# Tuning a minibinder against a DUF2383 domain-containing protein

The target is a DUF2383 domain-containing protein from Sphingobacteriaceae.

Target sequence: METSYQENYKKQLQRLESAVVKSQKKYIKASEQIESEEFRNLFHKYSDQRTTIINELNEAIRHLGGVSENRTEPEPGIHTSPGTKADIKKDQTVLETLRGSEQETLDVYDEVLQGSILEDFNLKTLLMSHRLTINEAYTDLDKRYFDLFKLSQPY

Starting binder: DDDDRRKEKMPEKRFLRRSLRNAQDEEDWIADFLNQYKQKKKDDDDDDDDDDEEANQQIRILRRKLSKLRKKIRKVERKIRALQ

Predicted complex (target, then binder):
């Protein structure tokens, strides 16, 4: 007999997975739009971290219900957005967008963690680990935005 | 040109305040989690958990992160004060 609270926990983990998938896609898209090789490499790194988080969420969902996930790994298409060459203002906009996306993901994690979806310490620790990883990216993006802002002001 | 100095200090001060708030939020999350774990262990006093070593290792990791985070908070607070 399935329990309704296990169904609710599964739904909450699926909410988290959906948010992280959106974040991963934004990093991939940003890496295609950015001219800076340093930022392109950074966005690939953060996208890879999101892939790891997605896989861990899928495993947790599977253990709760034994249900196959419907999420396919986002495949970065060969679709290169018709890119304009990046300038500092475009790069700042990209960084600001990614920071906003990470804040949205953090908000979902905070809501789920406040709800105490399980007493399983290992599950709570996993979600806290995800939150820490995402928060480090948020903080790094904010610093890089600030660094670019300083470069755009020399007179 | 005090206006140029004010422009530079205002964005840096704003960044540092955001960094401080974010670090303080993370500190609260970790500290609350560690407190909840400690209370759960005290309430389950008769629980025979020889398997607690994996959980204890994670707790040690979180305590180390908390210590580093508190040092970061003090450093950021000093930087904000220096911009007064």
């Amino acid at each position: 007999m399935e329990t309704s609270y296990q169904e609710n926990y599964k739904k909450q983990l699926q909410r988290l997975e959906s948010a992280v998938v959106k974040s991963q896609k934004k990093y991939i898209k940003a890496s295609e739009q950015i001219e800076s090789e340093e930022f392109r490499n950074l966005f690939h790194k953060y996208s890879d971290q999101r892939t790891t988080i997605i896989n861990e969420l899928n495993e947790a969902i599977r253990h709760l219900g034994g249900v196959s996930e419907n999420r396919t790994e986002p495949e970065p298409g060969i679709h290169t957005s018709p890119g304009t060459k990046a300038d500092i203002k475009k790069d700042q906009t990209v960084l600001e967008t990614l920071r906003g996306s990470e804040q949205e993901t953090l908000d979902v994690y905070d809501e789920v963690l406040q709800g105490s979806i399980l007493e399983d310490f290992n599950l709570k620790t996993l979600l806290m680990s995800h939150r820490l990883t995402i928060n480090e990216a948020y903080t790094d993006l904010d610093k890089r935005y600030f660094d670019l802002f300083k470069l755009s002001q020399p007179y | 040109d005090d206006d140029d100095r004010r422009k530079e200090k205002m964005p840096e001060k704003r960044f540092l305040r955001r960094s401080l708030r974010n670090a303080q939020d993370e500190e609260d999350w970790i500290a609350d989690f560690l407190n909840q774990y400690k209370q759960k262990k005290k309430d389950d006093d008769d629980d025979d958990d020889d398997d607690d070593e994996e959980a204890n290792q994670q707790i040690r990791i979180l305590r180390r992160k908390l210590s580093k985070l508190r040092k970061k908070i003090r450093k950021v607070e000093r930087k904000i004060r220096a911009l007064q």

Every structure and every effect on binding described here is a computer prediction, not a measurement.

## Mutant 1: position 15

In the prediction, F to Y at position 15 makes the binder stickier toward the target. This residue, on the binder's first helix, rests against the target's D142, K143 and F146 both before and after. Tyrosine keeps the aromatic ring and adds a hydroxyl that may suit the charged neighbors, though no new hydrogen bond appears. This mutant becomes the current lead.

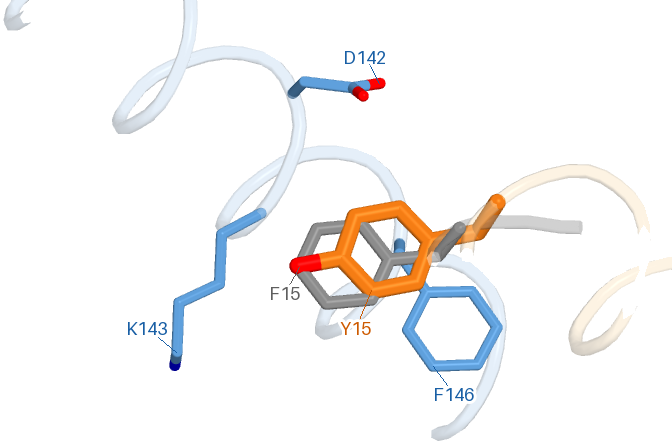
F to Y at position 15, with the old side chain in gray, the new one in orange and the target's D142, K143 and F146 in blue. The close-ups each come from a single predicted structure, whose polar contacts are dashed; only those that persist from model to model count as bonds in the text.

## Mutant 2: positions 30 and 65

Together, I to V at position 30 and K to L at position 65 are expected to lower affinity. The shorter valine leaves the target's L132 and only grazes M128. On the binder's second helix, leucine reaches the target's L132 but gives up lysine's salt bridge to E136. Either loss could be responsible, and both mutations are dropped.

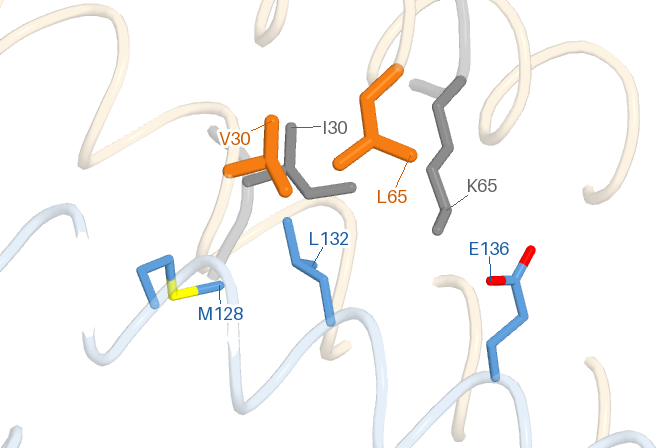
I to V at position 30 and K to L at position 65, with the target's M128, L132 and E136.

## Mutant 3: position 18

Per the model, R to Y at position 18 probably lowers affinity sharply. Arginine lies against the target's D142 and forms a salt bridge with it, despite the like charge of the target's R99 nearby. Neutral tyrosine cannot make that bridge, but the mutant's pose is too uncertain to say what it does instead. Arginine stays.

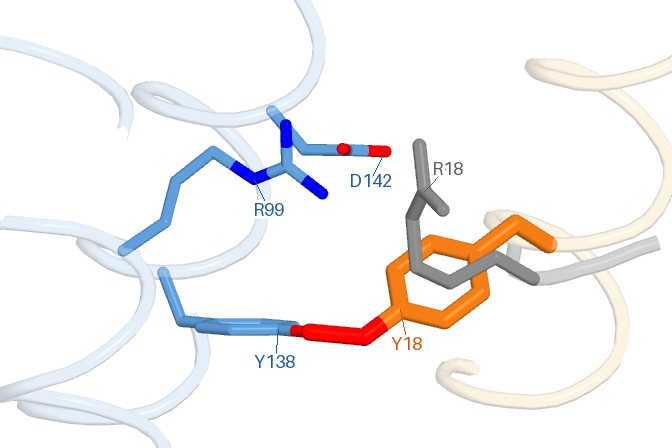
R to Y at position 18, with the target's R99, Y138 and D142.

## Mutant 4: positions 33 and 72

The modeled complex suggests that F to Q at position 33 with K to V at position 72 loosens binding relative to the current lead. Phenylalanine covers the target's F121, T125 and M128, whereas glutamine keeps only M128 and adds a hydrogen bond to K124. Valine loses lysine's faint touch on the target's T139.

The binder also shifts, gaining some contacts while its N22 loses hydrogen bonds to the target's N135 and T139. Removing a ring from a largely hydrophobic patch is a plausible cause, but the two mutations cannot be separated. Neither is kept.

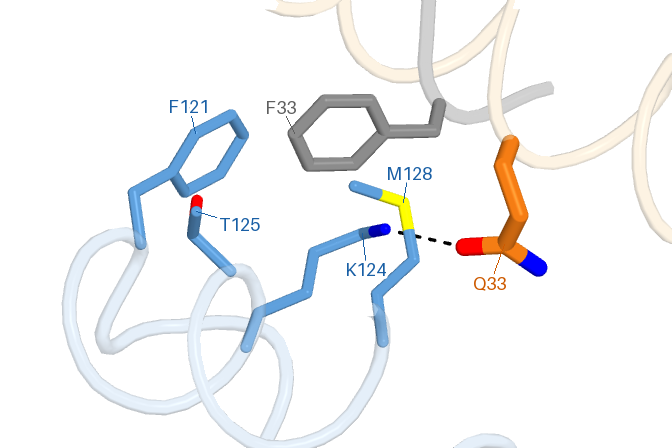
F to Q at position 33, with the target's F121, K124, T125 and M128.

## Mutant 5: positions 12 and 18

As computed, E to F at position 12 plus R to D at position 18 leaves the binder far less sticky. Position 12 meets the target's F146 either way, but aspartate loses arginine's hold on D142 and finds no steady partner. Both mutants lacking R18 fare badly, which suggests that its salt bridge matters. The pair is discarded.

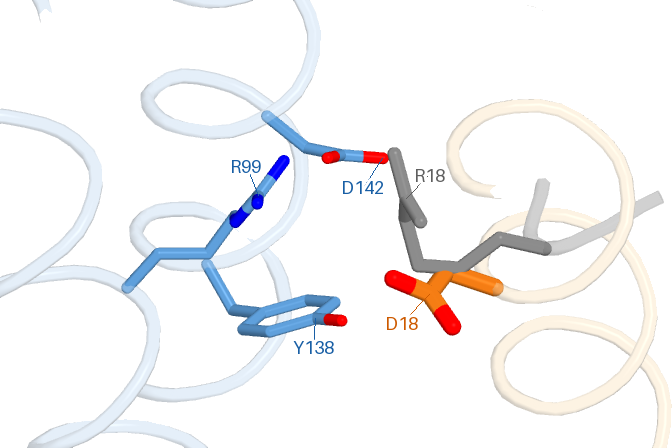
R to D at position 18, with the target's R99, Y138 and D142.

## Mutant 6: positions 11 and 80

P to E at position 11 and I to L at position 80 are together expected to raise affinity. Proline leans on the target's F149, while glutamate reaches both F146 and F149. Removing proline may also steady the binder's first helix. Position 80, on the second helix, makes no lasting target contact, although it could contribute indirectly. Both mutations join the current lead.

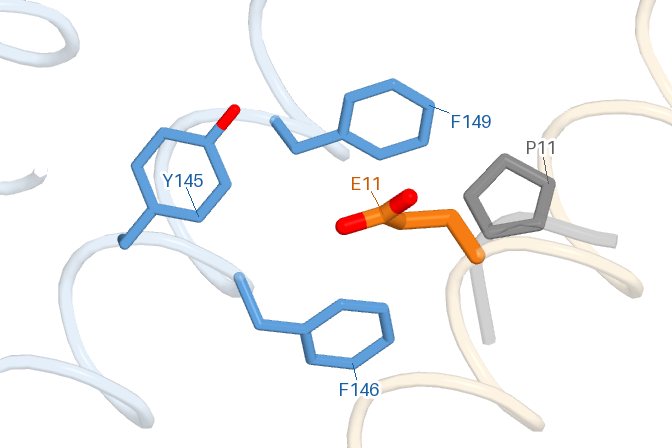
P to E at position 11, with the target's Y145, F146 and F149.

## Mutant 7: positions 8 and 26

According to the model, E to Q at position 8 with E to A at position 26 probably lowers affinity. Position 8 only skims the target around F149 in either form. The binder's E26 sits against the target's L132 and hydrogen-bonds to N135, and alanine does neither, making it the likelier culprit. Both glutamates stay.

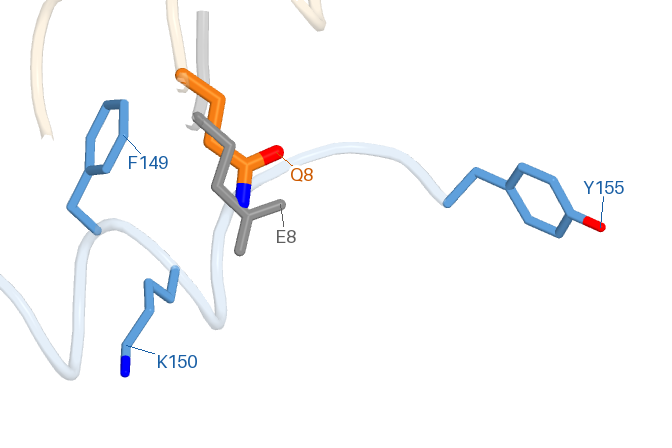
E to Q at position 8, with the target's F149, K150 and Y155.

## Mutant 8: position 51

The modeled complex suggests that D to Q at position 51 leaves binding about the same. This site on the binder's second helix has no stable contact with the target before or after, so the current lead stands.

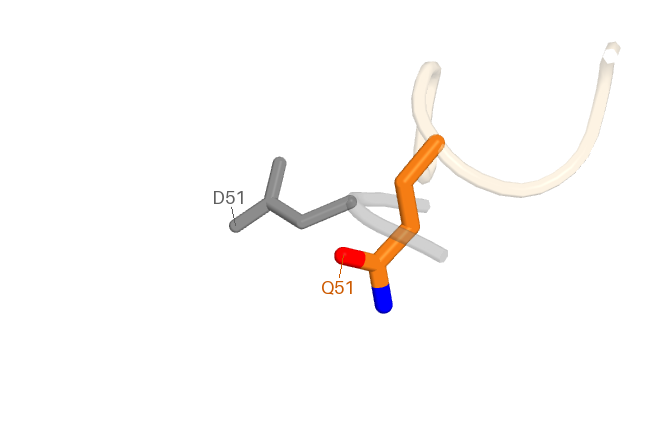
D to Q at position 51, with no target residue near enough to draw.

## Mutant 9: position 26

In the prediction, E to V at position 26 renders the binder less sticky. Valine merely brushes the target's L132 and N135, losing the hydrogen bond, and the binder's R18 and N22 lose contacts too. Taken with the alanine mutant, this suggests that the site needs a longer, polar side chain. Valine is dropped.

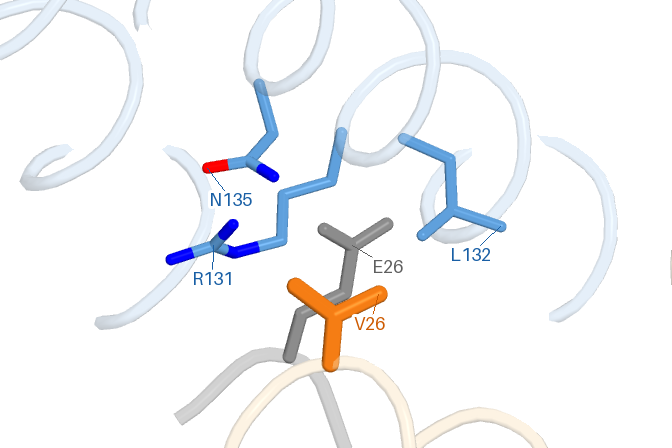
E to V at position 26, with the target's R131, L132 and N135.

## Mutant 10: positions 29, 36 and 40

Combining W to F at position 29, Q to V at position 36 and K to Y at position 40 is expected to raise affinity. The smaller ring at 29 leaves the target's polar D110 and Q114, keeps L113, M128 and R131, and gains L132. Valine trades a hydrogen bond to the target's K124 for packing against F121, K124 and M128. Tyrosine, like the lysine before it, meets the target's F121.

Elsewhere, the binder's F33 spreads onto the target's S129 and L132, its E26 gains a salt bridge to the target's R131, and its N22 loses its hydrogen bonds. A better hydrophobic fit may explain the gain, though no single mutation can take the credit. All three enter the current lead.

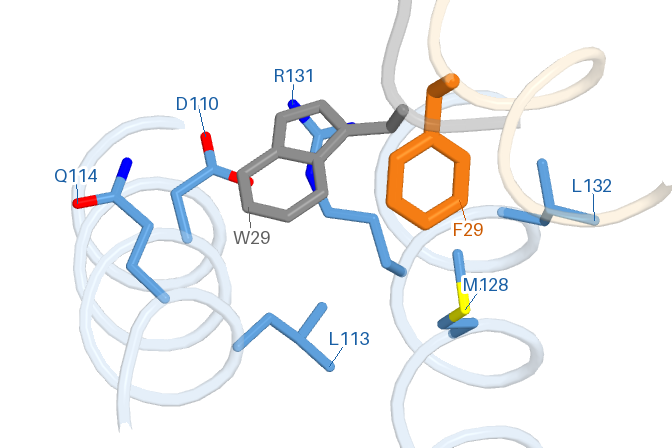
W to F at position 29, with the target's D110, L113, Q114, M128, R131 and L132.

## Mutant 11: position 54

Per the model, E to R at position 54 probably does not alter affinity. Neither side chain engages the target from this spot on the second helix, which may be why reversing the charge matters so little. The mutation is not kept.

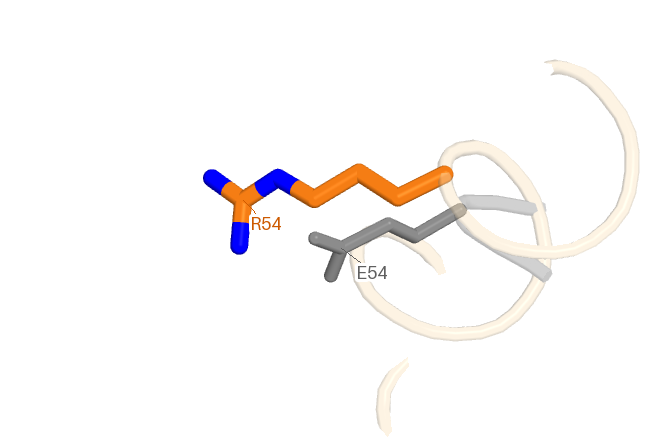
E to R at position 54, with no target residue near enough to draw.

## Mutant 12: positions 15 and 40

The modeled complex suggests that Y to E at position 15 with Y to M at position 40 loosens binding. Glutamate gains a salt bridge to the target's R99 and touches Y145 and F146, but it gives up the ring's packing against D142 and K143 and puts a negative charge beside D142. Methionine still meets the target's F121. Charge repulsion or the loss of either ring could be to blame, and both tyrosines stay.

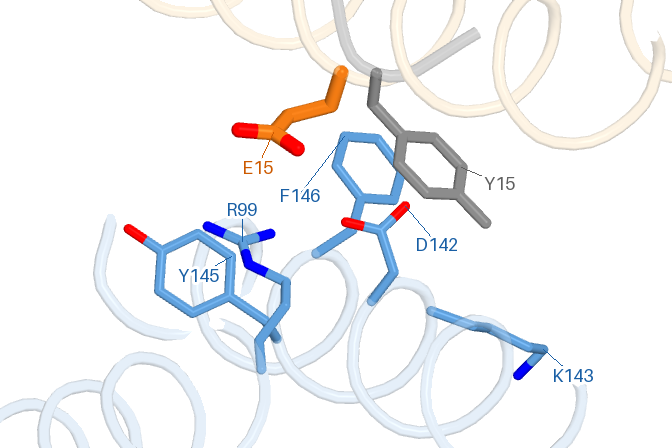
Y to E at position 15, with the target's R99, D142, K143, Y145 and F146.

## Mutant 13: position 32

As computed, D to E at position 32 makes the binder no more or less sticky. The longer side chain turns a glancing touch on the target's M128 into firmer packing, apparently too little to matter. It is not carried forward.

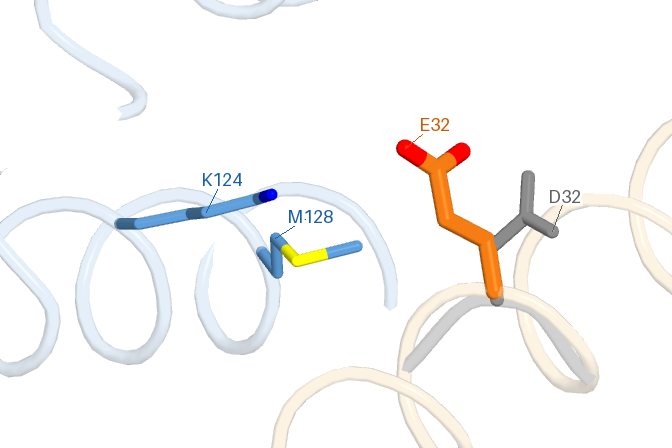
D to E at position 32, with the target's K124 and M128.

## Mutant 14: position 10

M to K at position 10 is expected to leave affinity intact. Although the binder's neighboring E11 reaches the target, neither residue at 10 makes steady contact. Methionine stays.

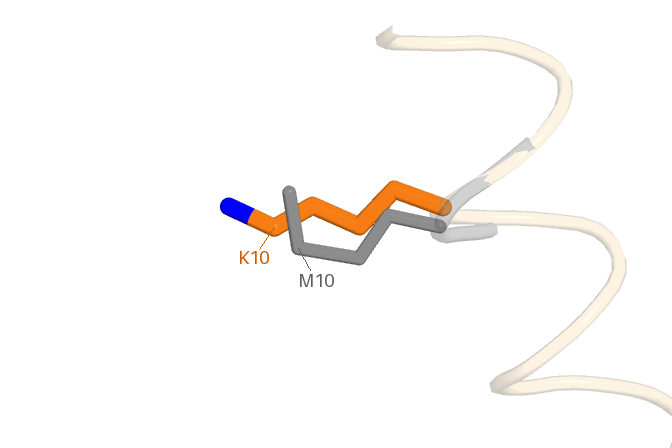
M to K at position 10, with no target residue near enough to draw.

## Mutant 15: positions 25 and 30

According to the model, D to K at position 25 with I to L at position 30 probably has little effect on affinity. Where aspartate had no steady partner, lysine forms a salt bridge with the target's D110 but also approaches the positive R131. Leucine keeps the contact with the target's L132, while the binder's F29 slips off the target's L113. Gains and losses may cancel, and the current lead is unchanged.

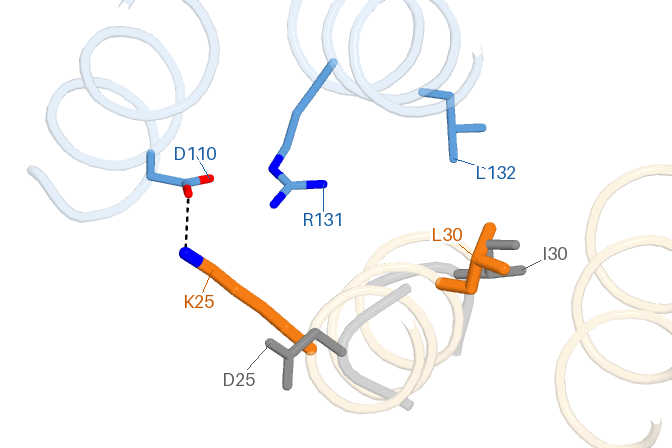
D to K at position 25 and I to L at position 30, with the target's D110, R131 and L132.

## Mutant 16: positions 25, 30 and 37

The modeled complex suggests that D to K at position 25, I to L at position 30 and Y to N at position 37 together loosen binding. The first two were neutral as a pair, which points to asparagine, at least in this background. Tyrosine spans the target's F121 and T125, whereas asparagine reaches only F121, and the binder's F29 and F33 also lose some packing. None of the three is kept.

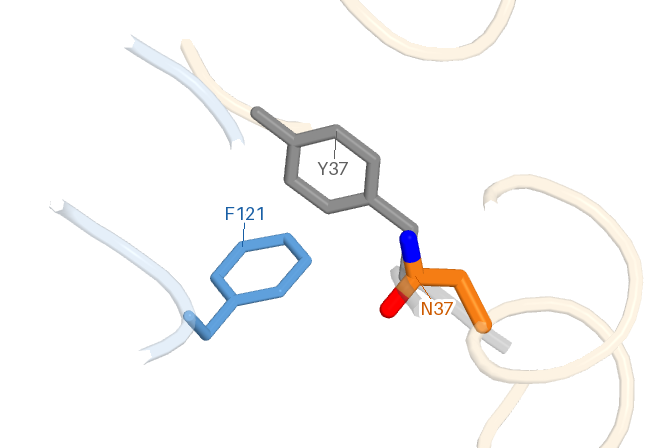
Y to N at position 37, with the old binder laid onto the new pose beside the target's F121.

## Mutant 17: position 30

In the prediction, I to L at position 30 alone leaves the binder about as sticky as before. The two hydrophobic side chains are equal in size, and both rest on the target's L132. Isoleucine stays.

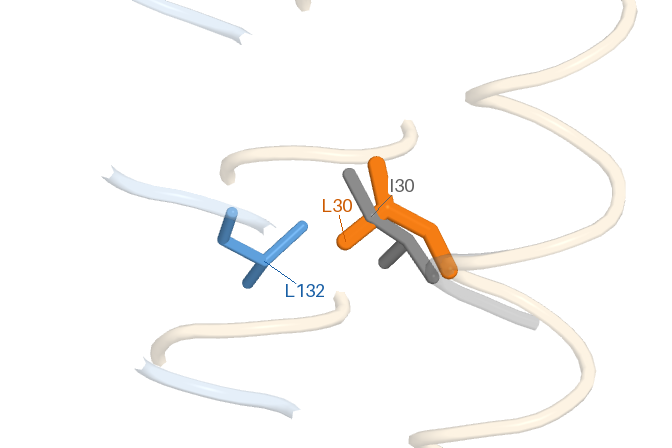
I to L at position 30, with the target's L132.

## What this target wants

The best design is mutant 10, predicted to bind far better than the start. It carries E11, Y15, F29, V36, Y40 and L80.

Final binder: DDDDRRKEKMEEKRYLRRSLRNAQDEEDFIADFLNVYKQYKKDDDDDDDDDDEEANQQIRILRRKLSKLRKKIRKVERKLRALQ

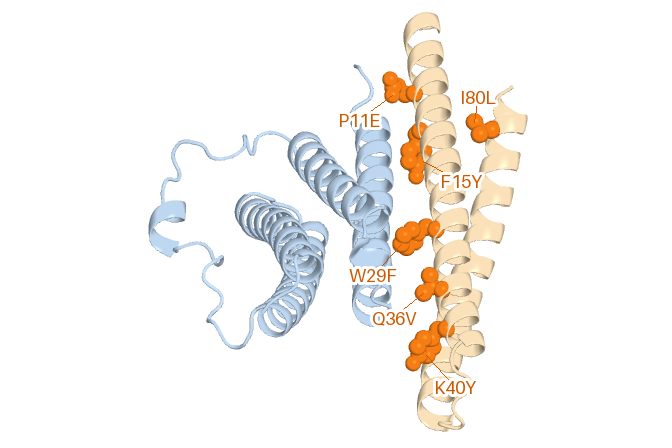
The final complex, with the target in pale blue, the binder in pale orange and the changed side chains as orange spheres.

The predictions favor an interface carried mainly by the binder's first helix. Toward one end, they favor a tyrosine at 15 against the target's D142, K143 and F146, and an arginine at 18 to pair with D142. The binder's E11 and E12 rest nearby on the target's F149 and F146. In the middle, a glutamate at 26 reaches the target's R131 and N135, and isoleucine or leucine at 30 covers L132.

Further along, the favored design places the aromatic and hydrophobic F29, F33, V36, Y37 and Y40 over the target's patch around F121, T125, M128 and L132. From the second helix, K65 adds a salt bridge to the target's E136.

The predictions argue most strongly against replacing the binder's R18. They also disfavor small nonpolar residues at 26 and mutants that swap the rings at 15, 33 or 37 for charged or amide side chains, although those swaps all come with other mutations. Changes at 10, 51 and 54, which lack steady target contacts, bring no predicted gain.